# Pairing a helical minibinder with a DUF5666 domain

A site that mixes proline rings with polar and charged side chains poses an awkward chemical problem. The rings offer small nonpolar surfaces, while their neighbors need hydrogen-bond partners or access to water, so a binder has to cover one kind of group without stranding the other. The target here, a DUF5666 domain-containing protein from Pseudomonadota, presented such a site to a 76-residue minibinder. All structures and binding outcomes came from computation, and none was measured.

Target sequence: MPLFPIARVAAGFAMSTLLAATAAAHHGWSWADEDQMRLTGVVKQVVVAPPHPYLEVQTQNDGLWRVELGNPSQTRESGFNETSAKAGQSIVATGNRARDHAEKRMKAVQVSVDGKTYDIYPDRIRR

Starting binder: SSEEENRRIKAEILAEIPELRAHVLEARRRGGVPEETIDDFLDELDNLEKFAKDPGYEASAILPLFIPYRQVILAL

On the target, the site ran from loop residues Pro50, Pro51, His52 and Asn71 into a helical stretch bearing Pro72, Ser73, Gln74, Arg76 and Glu77, with Glu68 and Arg105 on strands. The binder met it with its second and third helices and the loop between them. Each variant was made from the best design so far, called the template, and compared with it.

## The binder's second helix and the adjoining loop

Replacing Asp43 with Asn appeared, in the model, to impair binding to the target. In the second helix of the starting binder, Asp43 only grazed the target's His26 and Asn71. The amide kept the side chain's size and removed its charge, yet the variant could not be placed reliably on the target. Such faint contacts did not explain the loss, and Asp43 stayed.

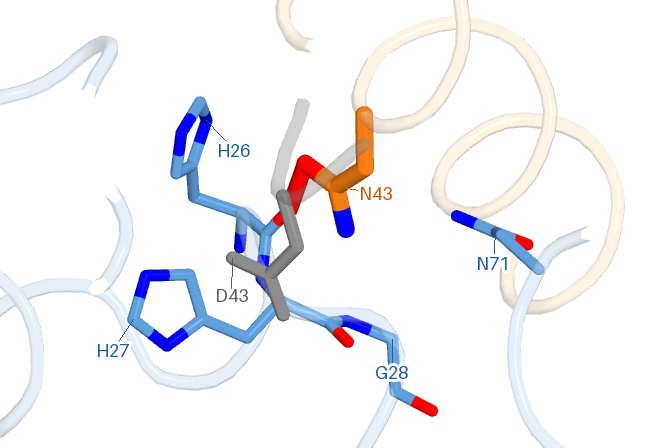
Binder Asp43 to Asn, with the old side chain in gray, the new one in orange, and target His26, His27, Gly28 and Asn71 in blue. Here and below, any dashes link polar atoms that lie close in one sampled model; the text goes by what most predictions agree on, which may be fewer bonds.

The variant pairing Phe51 to Leu with Pro68 to Ala showed a predicted loss in affinity. Phe51, in the second helix, had rested against the target's Ser73, and Pro68, in the third, had brushed the target's Pro50. No dependable pose emerged with the smaller side chains. Both replacements trimmed nonpolar surface, but their effects could not be separated here, and neither was kept.

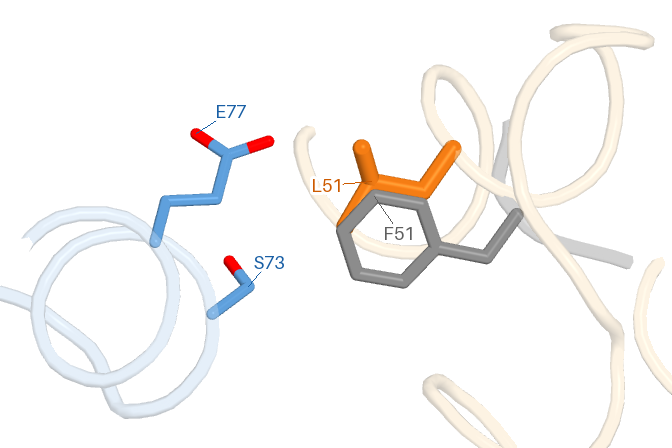
Binder Phe51 to Leu beside target Ser73 and Glu77.

The binder with Tyr57 to Lys was expected to hold the target more avidly than the template. From the loop between the helices, the tyrosine had made a hydrogen bond to the target's Glu77. Lysine formed a salt bridge with the same residue, and the pose shifted. A flexible, positively charged side chain probably suited that carboxylate better than a neutral phenol did. This variant became the template.

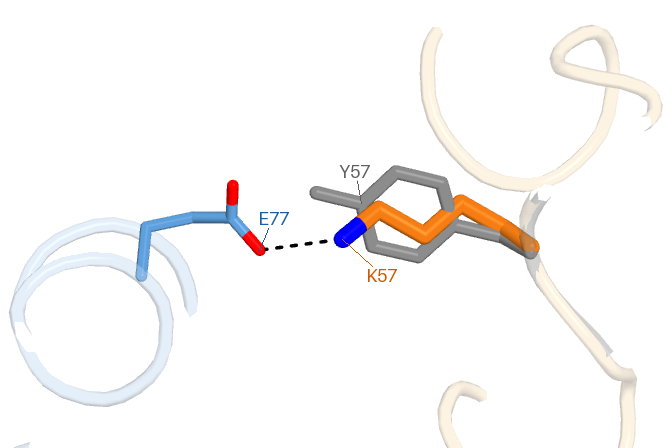
Binder Tyr57 to Lys near target Glu77, with the old binder laid onto the new pose.

With Phe41 to Glu and Lys57 to His in place, the binder was predicted to fall far short of the template. Phe41 had lightly touched the target's Pro51 from the second helix, and Lys57 had paired with the target's Glu77. The variant had no credible pose. An acid is a poor partner for a proline ring, and histidine is shorter than lysine and mostly uncharged, so either replacement could have been responsible. Both were discarded.

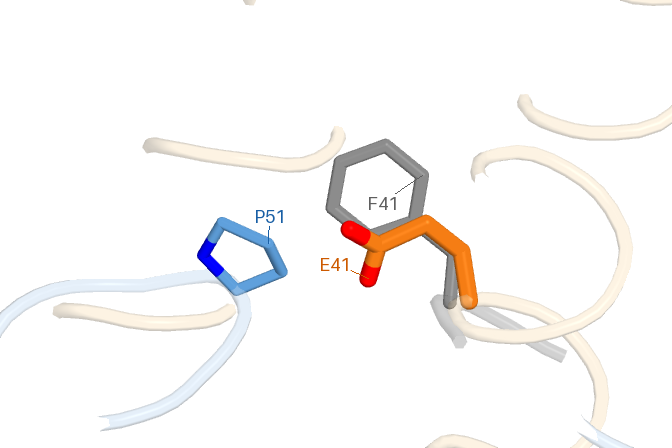
Binder Phe41 to Glu near target Pro51, with the variant laid onto the earlier design's pose.

## Across the target's prolines and helix

Once Asn47 to Ser and Pro64 to Glu went in, the template was outperformed as a binder in the calculation. Asn47, in the second helix, had lain against the target's Ser73 and hydrogen-bonded to its Gln74, whereas serine only skimmed Ser73. In the third helix, Pro64 had made no lasting contact, but glutamate formed a salt bridge with the target's Arg76.

As the pose moved, binder Leu65 settled against Arg76, binder Asp39 left the target's His27, and binder Tyr69 lost its hydrogen bonds to the target's Asn71 and Pro51 backbone. Closer engagement of Arg76 may have outweighed these losses, although neither replacement was tested alone. Both were carried forward.

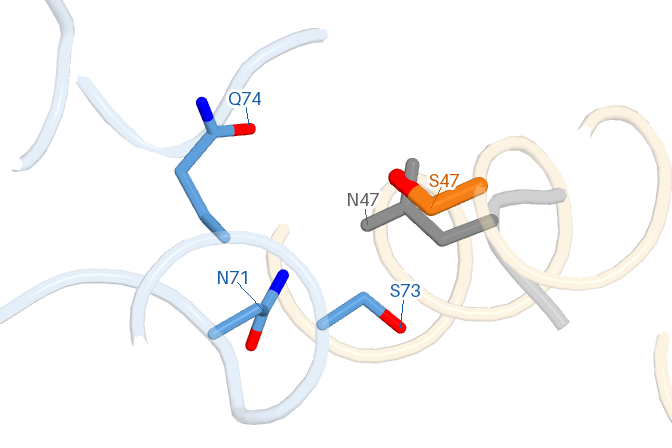
Binder Asn47 to Ser among target Asn71, Ser73 and Gln74.

Tried by itself, Pro68 to Ala drew a computed verdict of detrimental. In this template the binder's proline lay against the target's Pro50, while alanine made no persistent contact. The binder repositioned, gaining contacts from its Leu42 to the target's His27 and from its Asp43 to the target's Asn71. However, binder Asp40 lost a hydrogen bond to the target's His52, and binder Glu64 lost its salt bridge. The proline's ring or its rigidity may have helped hold the arrangement together, and it was retained.

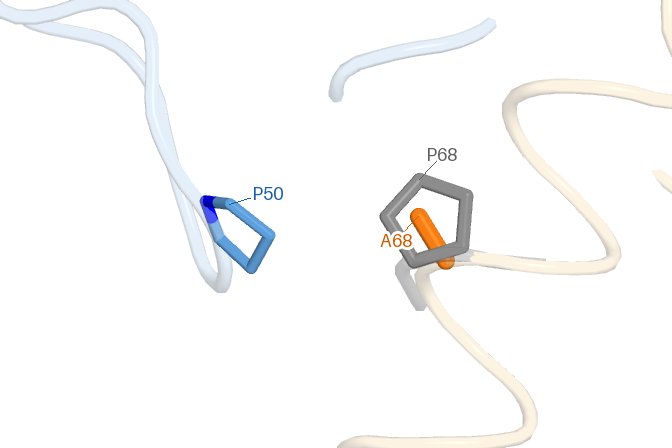
Binder Pro68 to Ala opposite target Pro50.

Phe41 to Leu together with Tyr69 to Ser appeared to improve modelled binding. Leucine preserved the phenylalanine's contact with the target's Pro51. In the third helix, Tyr69 had covered the target's Pro50, Pro51 and Pro72, but serine only just reached Pro50 and Pro72.

In the altered pose, binder Thr37 and Asp40 closed onto Pro51, and Asp40 also leaned on the target's His52. Binder Glu36 left the target's Trp31, and binder Asp43 left its His27. Removing two aromatic rings may have let the second helix seat better against the target's loop. The pair entered the template together.

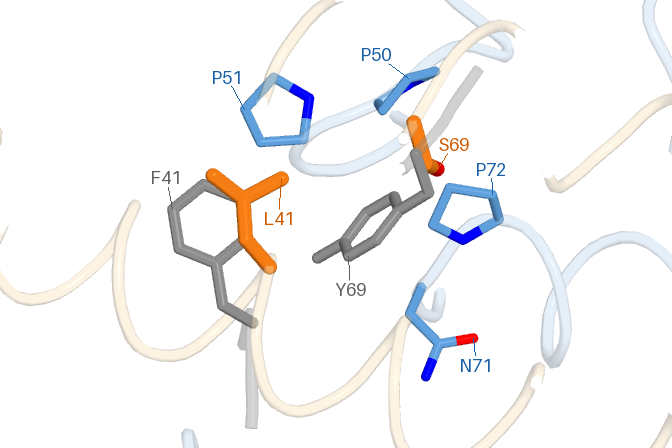
Binder Tyr69 to Ser and Phe41 to Leu around target Pro50, Pro51, Asn71 and Pro72.

For the variant carrying Glu44 to Arg and Leu48 to Lys, the prediction was a large loss in affinity. Glu44, in the second helix, had nestled against the target's Pro72 and Ser73, hydrogen-bonding to both the side chain and backbone of Ser73. Leu48, a turn farther along, had barely reached that serine. The model found no convincing complex for the variant. Exposed backbone NH groups near the start of a helix tend to welcome a carboxylate, and arginine could not have taken over as an acceptor. That was a plausible cause, though the added lysine might also have contributed. The template was unchanged.

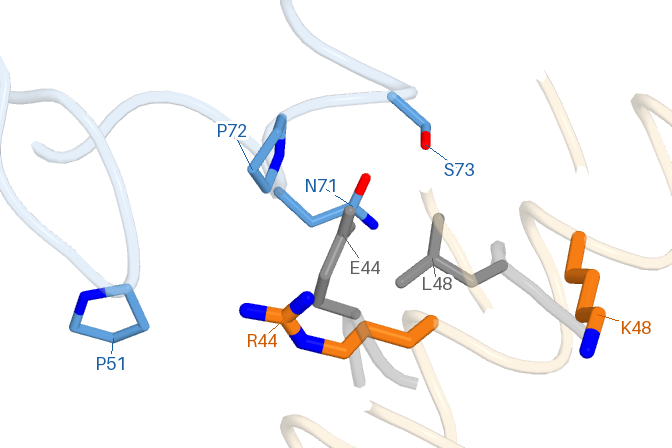
Binder Glu44 to Arg and Leu48 to Lys near target Pro51, Asn71, Pro72 and Ser73.

## Around the target's Arg76 and Glu77

A binder bearing Glu64 to Asn, Leu65 to Asp and Ser69 to Glu, all in the third helix, was expected to bind less avidly than the template. Asn64 gave up the salt bridge to the target's Arg76, and Glu69 lost the serine's light touch on the target's Pro50 and Pro72. Leu65 had spanned the target's Pro72, Ser73 and Arg76. Aspartate hydrogen-bonded to Ser73 and both touched and paired with Arg76, but left Pro72.

The pose changed too. Binder Asp39 found hydrogen bonds to the target's Ser30 and Gly28 backbone, and binder Leu42 reached its His27. Meanwhile binder Thr37 and Leu41 came off the target's Pro51, and binder Asp40 no longer rested on its His52. The new polar bonds apparently did not repay the lost packing, and the variant was set aside.

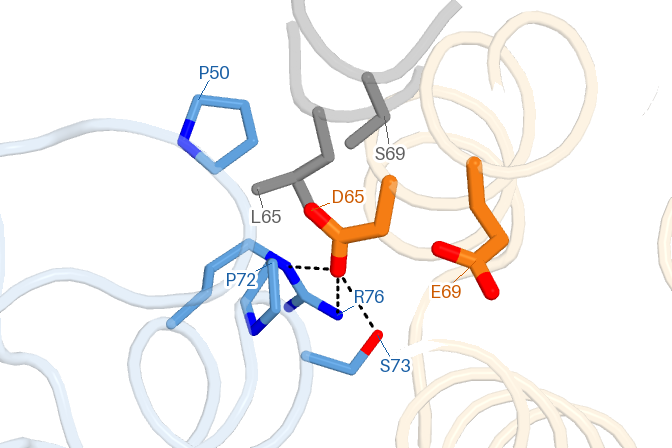
Binder Leu65 to Asp and Ser69 to Glu facing target Pro50, Pro72, Ser73 and Arg76.

With Asp39 to Glu, Phe51 to Leu and Ala61 to Ile in place, the binder was predicted to outbind the template. Position 39, in the second helix, had no stable target contact with either acid. Phe51 had lain against the target's Ser73 and Glu77, and leucine kept only the Glu77 contact. In the third helix, Ala61 had scarcely reached the target's Arg76, whereas isoleucine packed against it.

An arginine offers a hydrocarbon stem as well as a charge, so the added packing was a plausible, unproven source of the gain. Leu51 had earlier appeared in a weaker variant, which showed how little a combined result says about one replacement. All three were adopted.

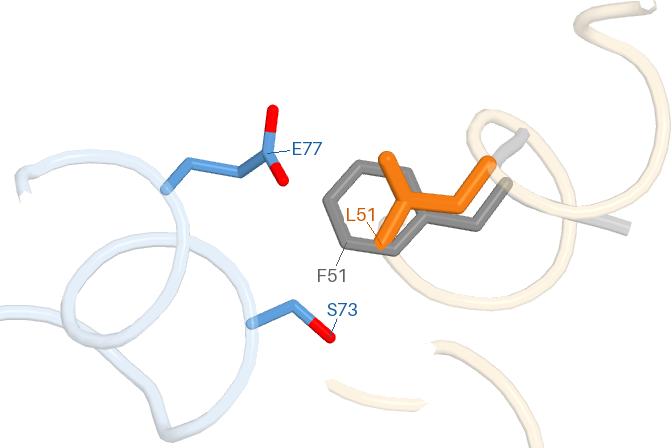
Binder Phe51 to Leu alongside target Ser73 and Glu77.

When Leu51 to Lys and Leu65 to Lys were introduced, the template remained by far the better predicted binder. Leu51 had rested on the target's Glu77, and Leu65 on its Pro72, Ser73 and Arg76. The variant yielded no trustworthy pose. Lys51 might in principle have paired with Glu77, but Lys65 would have brought a positive charge toward Arg76 at a position that had supplied nonpolar cover. Both leucines stayed.

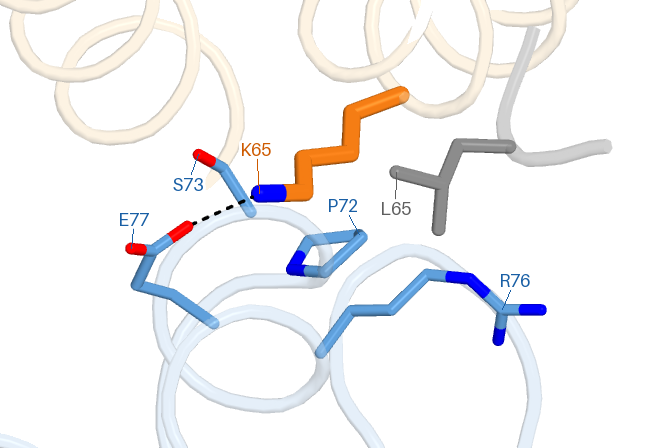
Binder Leu65 to Lys near target Pro72, Ser73, Arg76 and Glu77.

The computed verdict on Glu36 to Arg, Lys57 to Gly and Leu65 to Tyr was strongly detrimental. Glu36, in the second helix, had formed a salt bridge with the target's Arg105, despite lying near the like-charged target Glu68. Lys57 had bridged to the target's Glu77, and Leu65 had fitted against its Pro72, Ser73 and Arg76. The binding mode was now uncertain. Reversing one charge, deleting another and enlarging a packed side chain could each have done harm, and none was retained.

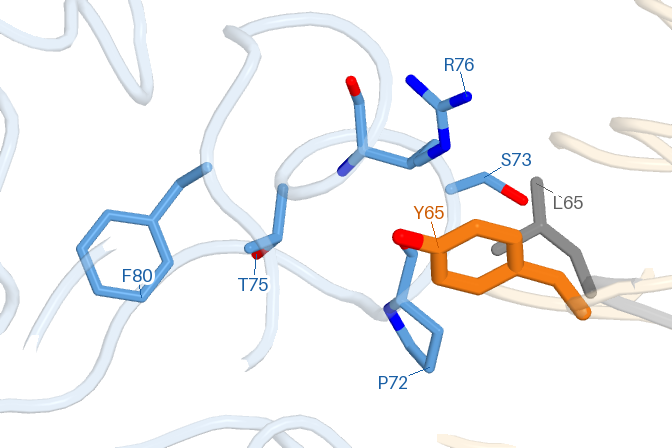
Binder Leu65 to Tyr near target Pro72, Ser73, Thr75, Arg76 and Phe80, with the variant laid onto the earlier design's pose.

## The second helix along the target's His52, Asn71 and Ser73

Glu36 to Tyr combined with Asp40 to Asn appeared to impair predicted binding severely. Tyrosine lay against the target's His52 and Arg105 but could not form the glutamate's salt bridge. Asp40 had packed against the target's Pro51 and His52 and hydrogen-bonded to the histidine. In a shifted pose, asparagine kept both interactions with His52 and traded the Pro51 packing for a backbone hydrogen bond. Since contacts remained plentiful, removing two negative charges was a possible explanation. The template kept both acids.

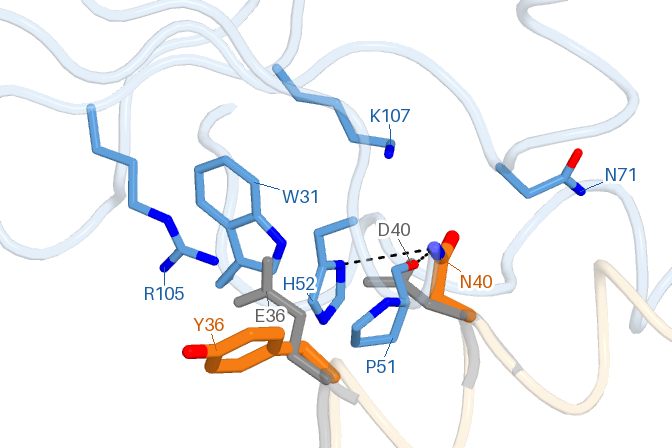
Binder Asp40 to Asn and Glu36 to Tyr near target Pro51, His52 and Arg105, with the old binder laid onto the new pose.

The variant with Leu41 to Ile and Asp43 to Gln registered a loss in computed affinity. Isoleucine still met the target's Pro51. Asp43 had by now acquired a hydrogen bond to the target's Asn71, whereas glutamine only brushed Asn71 and the target's His27. Binder Glu44 exchanged packing on Asn71 for a hydrogen bond, and binder Asp40 slipped off Pro51. Both variants with an amide at position 43 had thus fared worse, suggesting a preference for the acid, although isoleucine's branching could also have mattered here. Neither replacement was taken up.

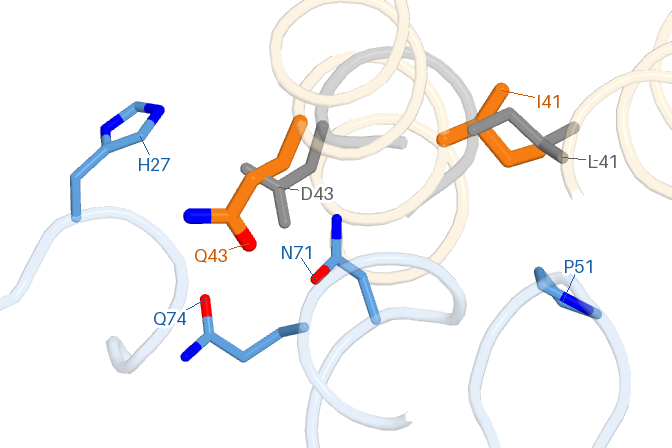
Binder Asp43 to Gln and Leu41 to Ile with target His27, Pro51, Asn71 and Gln74.

The binder with Asp40 to Phe, Leu41 to Met and Ser47 to Tyr was expected to bind far less avidly than the template. Phe40 spread over the target's His52, Pro53, Gly70 and Asn71, but lacked the aspartate's Pro51 contact and His52 hydrogen bond. Met41 kept the leucine's contact with the target's Pro51 and added its Pro72. Tyr47 lay along the target's Ser73, Gln74 and Glu77, giving up a hydrogen bond that Ser47 had by then formed with Asn71.

With the binder displaced, its Leu42 met the target's His27 and its Asp43 packed on Asn71, but its Leu65 left Pro72. Broader contact seemed a poor substitute for well-placed polar groups, and the variant was dropped.

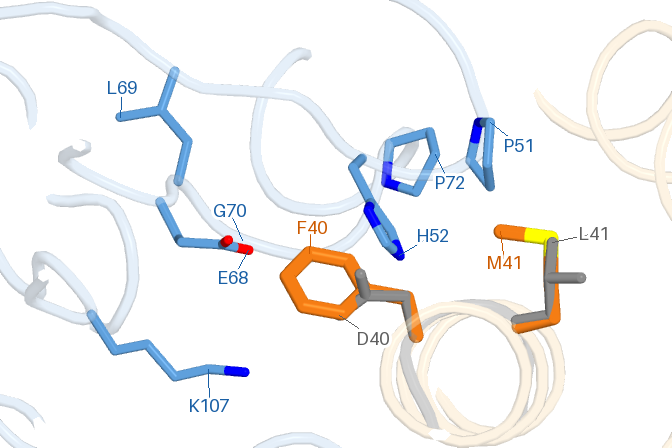
Binder Asp40 to Phe and Leu41 to Met near target Pro51, His52, Gly70 and Pro72, with the old binder laid onto the new pose.

With Leu48 to Phe in place, the binder appeared to underperform the template in the model. Leucine had grazed the target's Ser73, and phenylalanine made no consistent target contact. Binder Asp40 gained a backbone hydrogen bond with the target's Asn71 but left its Pro51, while binder Asp43 and Ser47 both lost their hydrogen bonds to Asn71. The larger ring may therefore have acted indirectly, by unsettling its neighbors. Leu48 was kept.

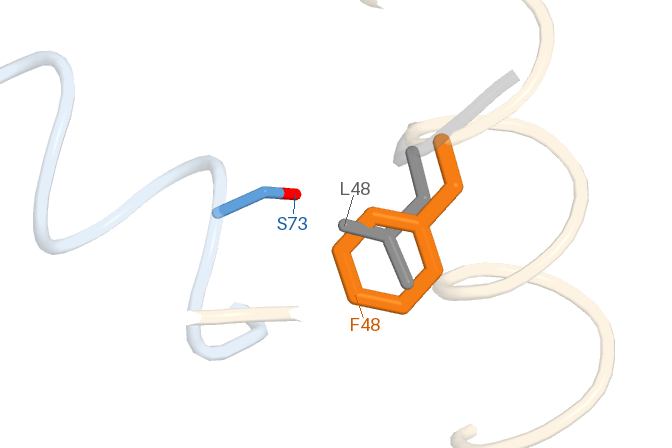
Binder Leu48 to Phe near target Ser73.

## The assembled interface

The best design overall carried Asp39 to Glu, Phe41 to Leu, Asn47 to Ser, Phe51 to Leu, Tyr57 to Lys, Ala61 to Ile, Pro64 to Glu and Tyr69 to Ser. It was predicted to bind far better than the starting binder, and its interface was modelled with confidence.

Final binder: SSEEENRRIKAEILAEIPELRAHVLEARRRGGVPEETIEDLLDELDSLEKLAKDPGKEASIILELFIPSRQVILAL

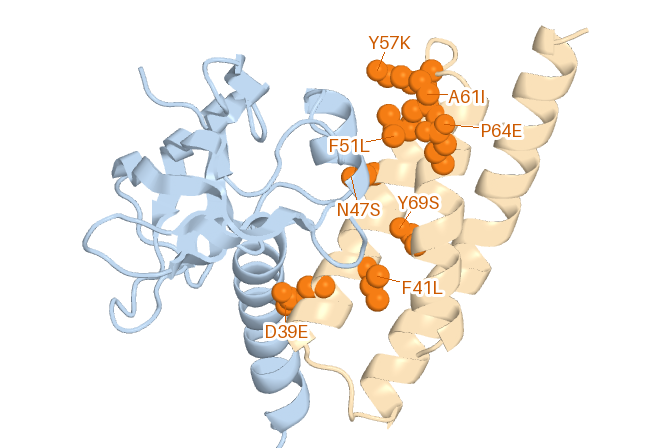
The whole final complex, with the target in pale blue, the binder in pale orange and the side chains that differ from the start as orange spheres.

The predictions favored moderately sized, mostly nonpolar side chains over the target's prolines and the stems of its charged residues. Binder Thr37 and Leu41 covered the target's Pro51, and binder Pro68 and Val72 covered its Pro50. Binder Leu65 spanned the target's Pro72, Ser73 and Arg76, with binder Ile61 also on Arg76 and binder Leu51 on the target's Glu77.

Around that packing, they favored specific polar partners: binder Asp40 for the target's His52, binder Asp43 and Ser47 for its Asn71, and binder Glu44 for its Ser73. Binder Lys57 paired with the target's Glu77, and binder Glu36 with its Arg105. The salt bridge from binder Glu64 to the target's Arg76 was less certain, as it was not among the final design's steady contacts.

Because most replacements came in groups, the warnings were firmest for three in the binder that were tested alone: Asp43 to Asn, Pro68 to Ala and Leu48 to Phe. More tentatively, the predictions argued against removing the binder's acids at 36, 40 and 44 or its positive charge at 57, against placing a charge at 41 or 65, and against adding aromatic bulk merely to touch more of the target.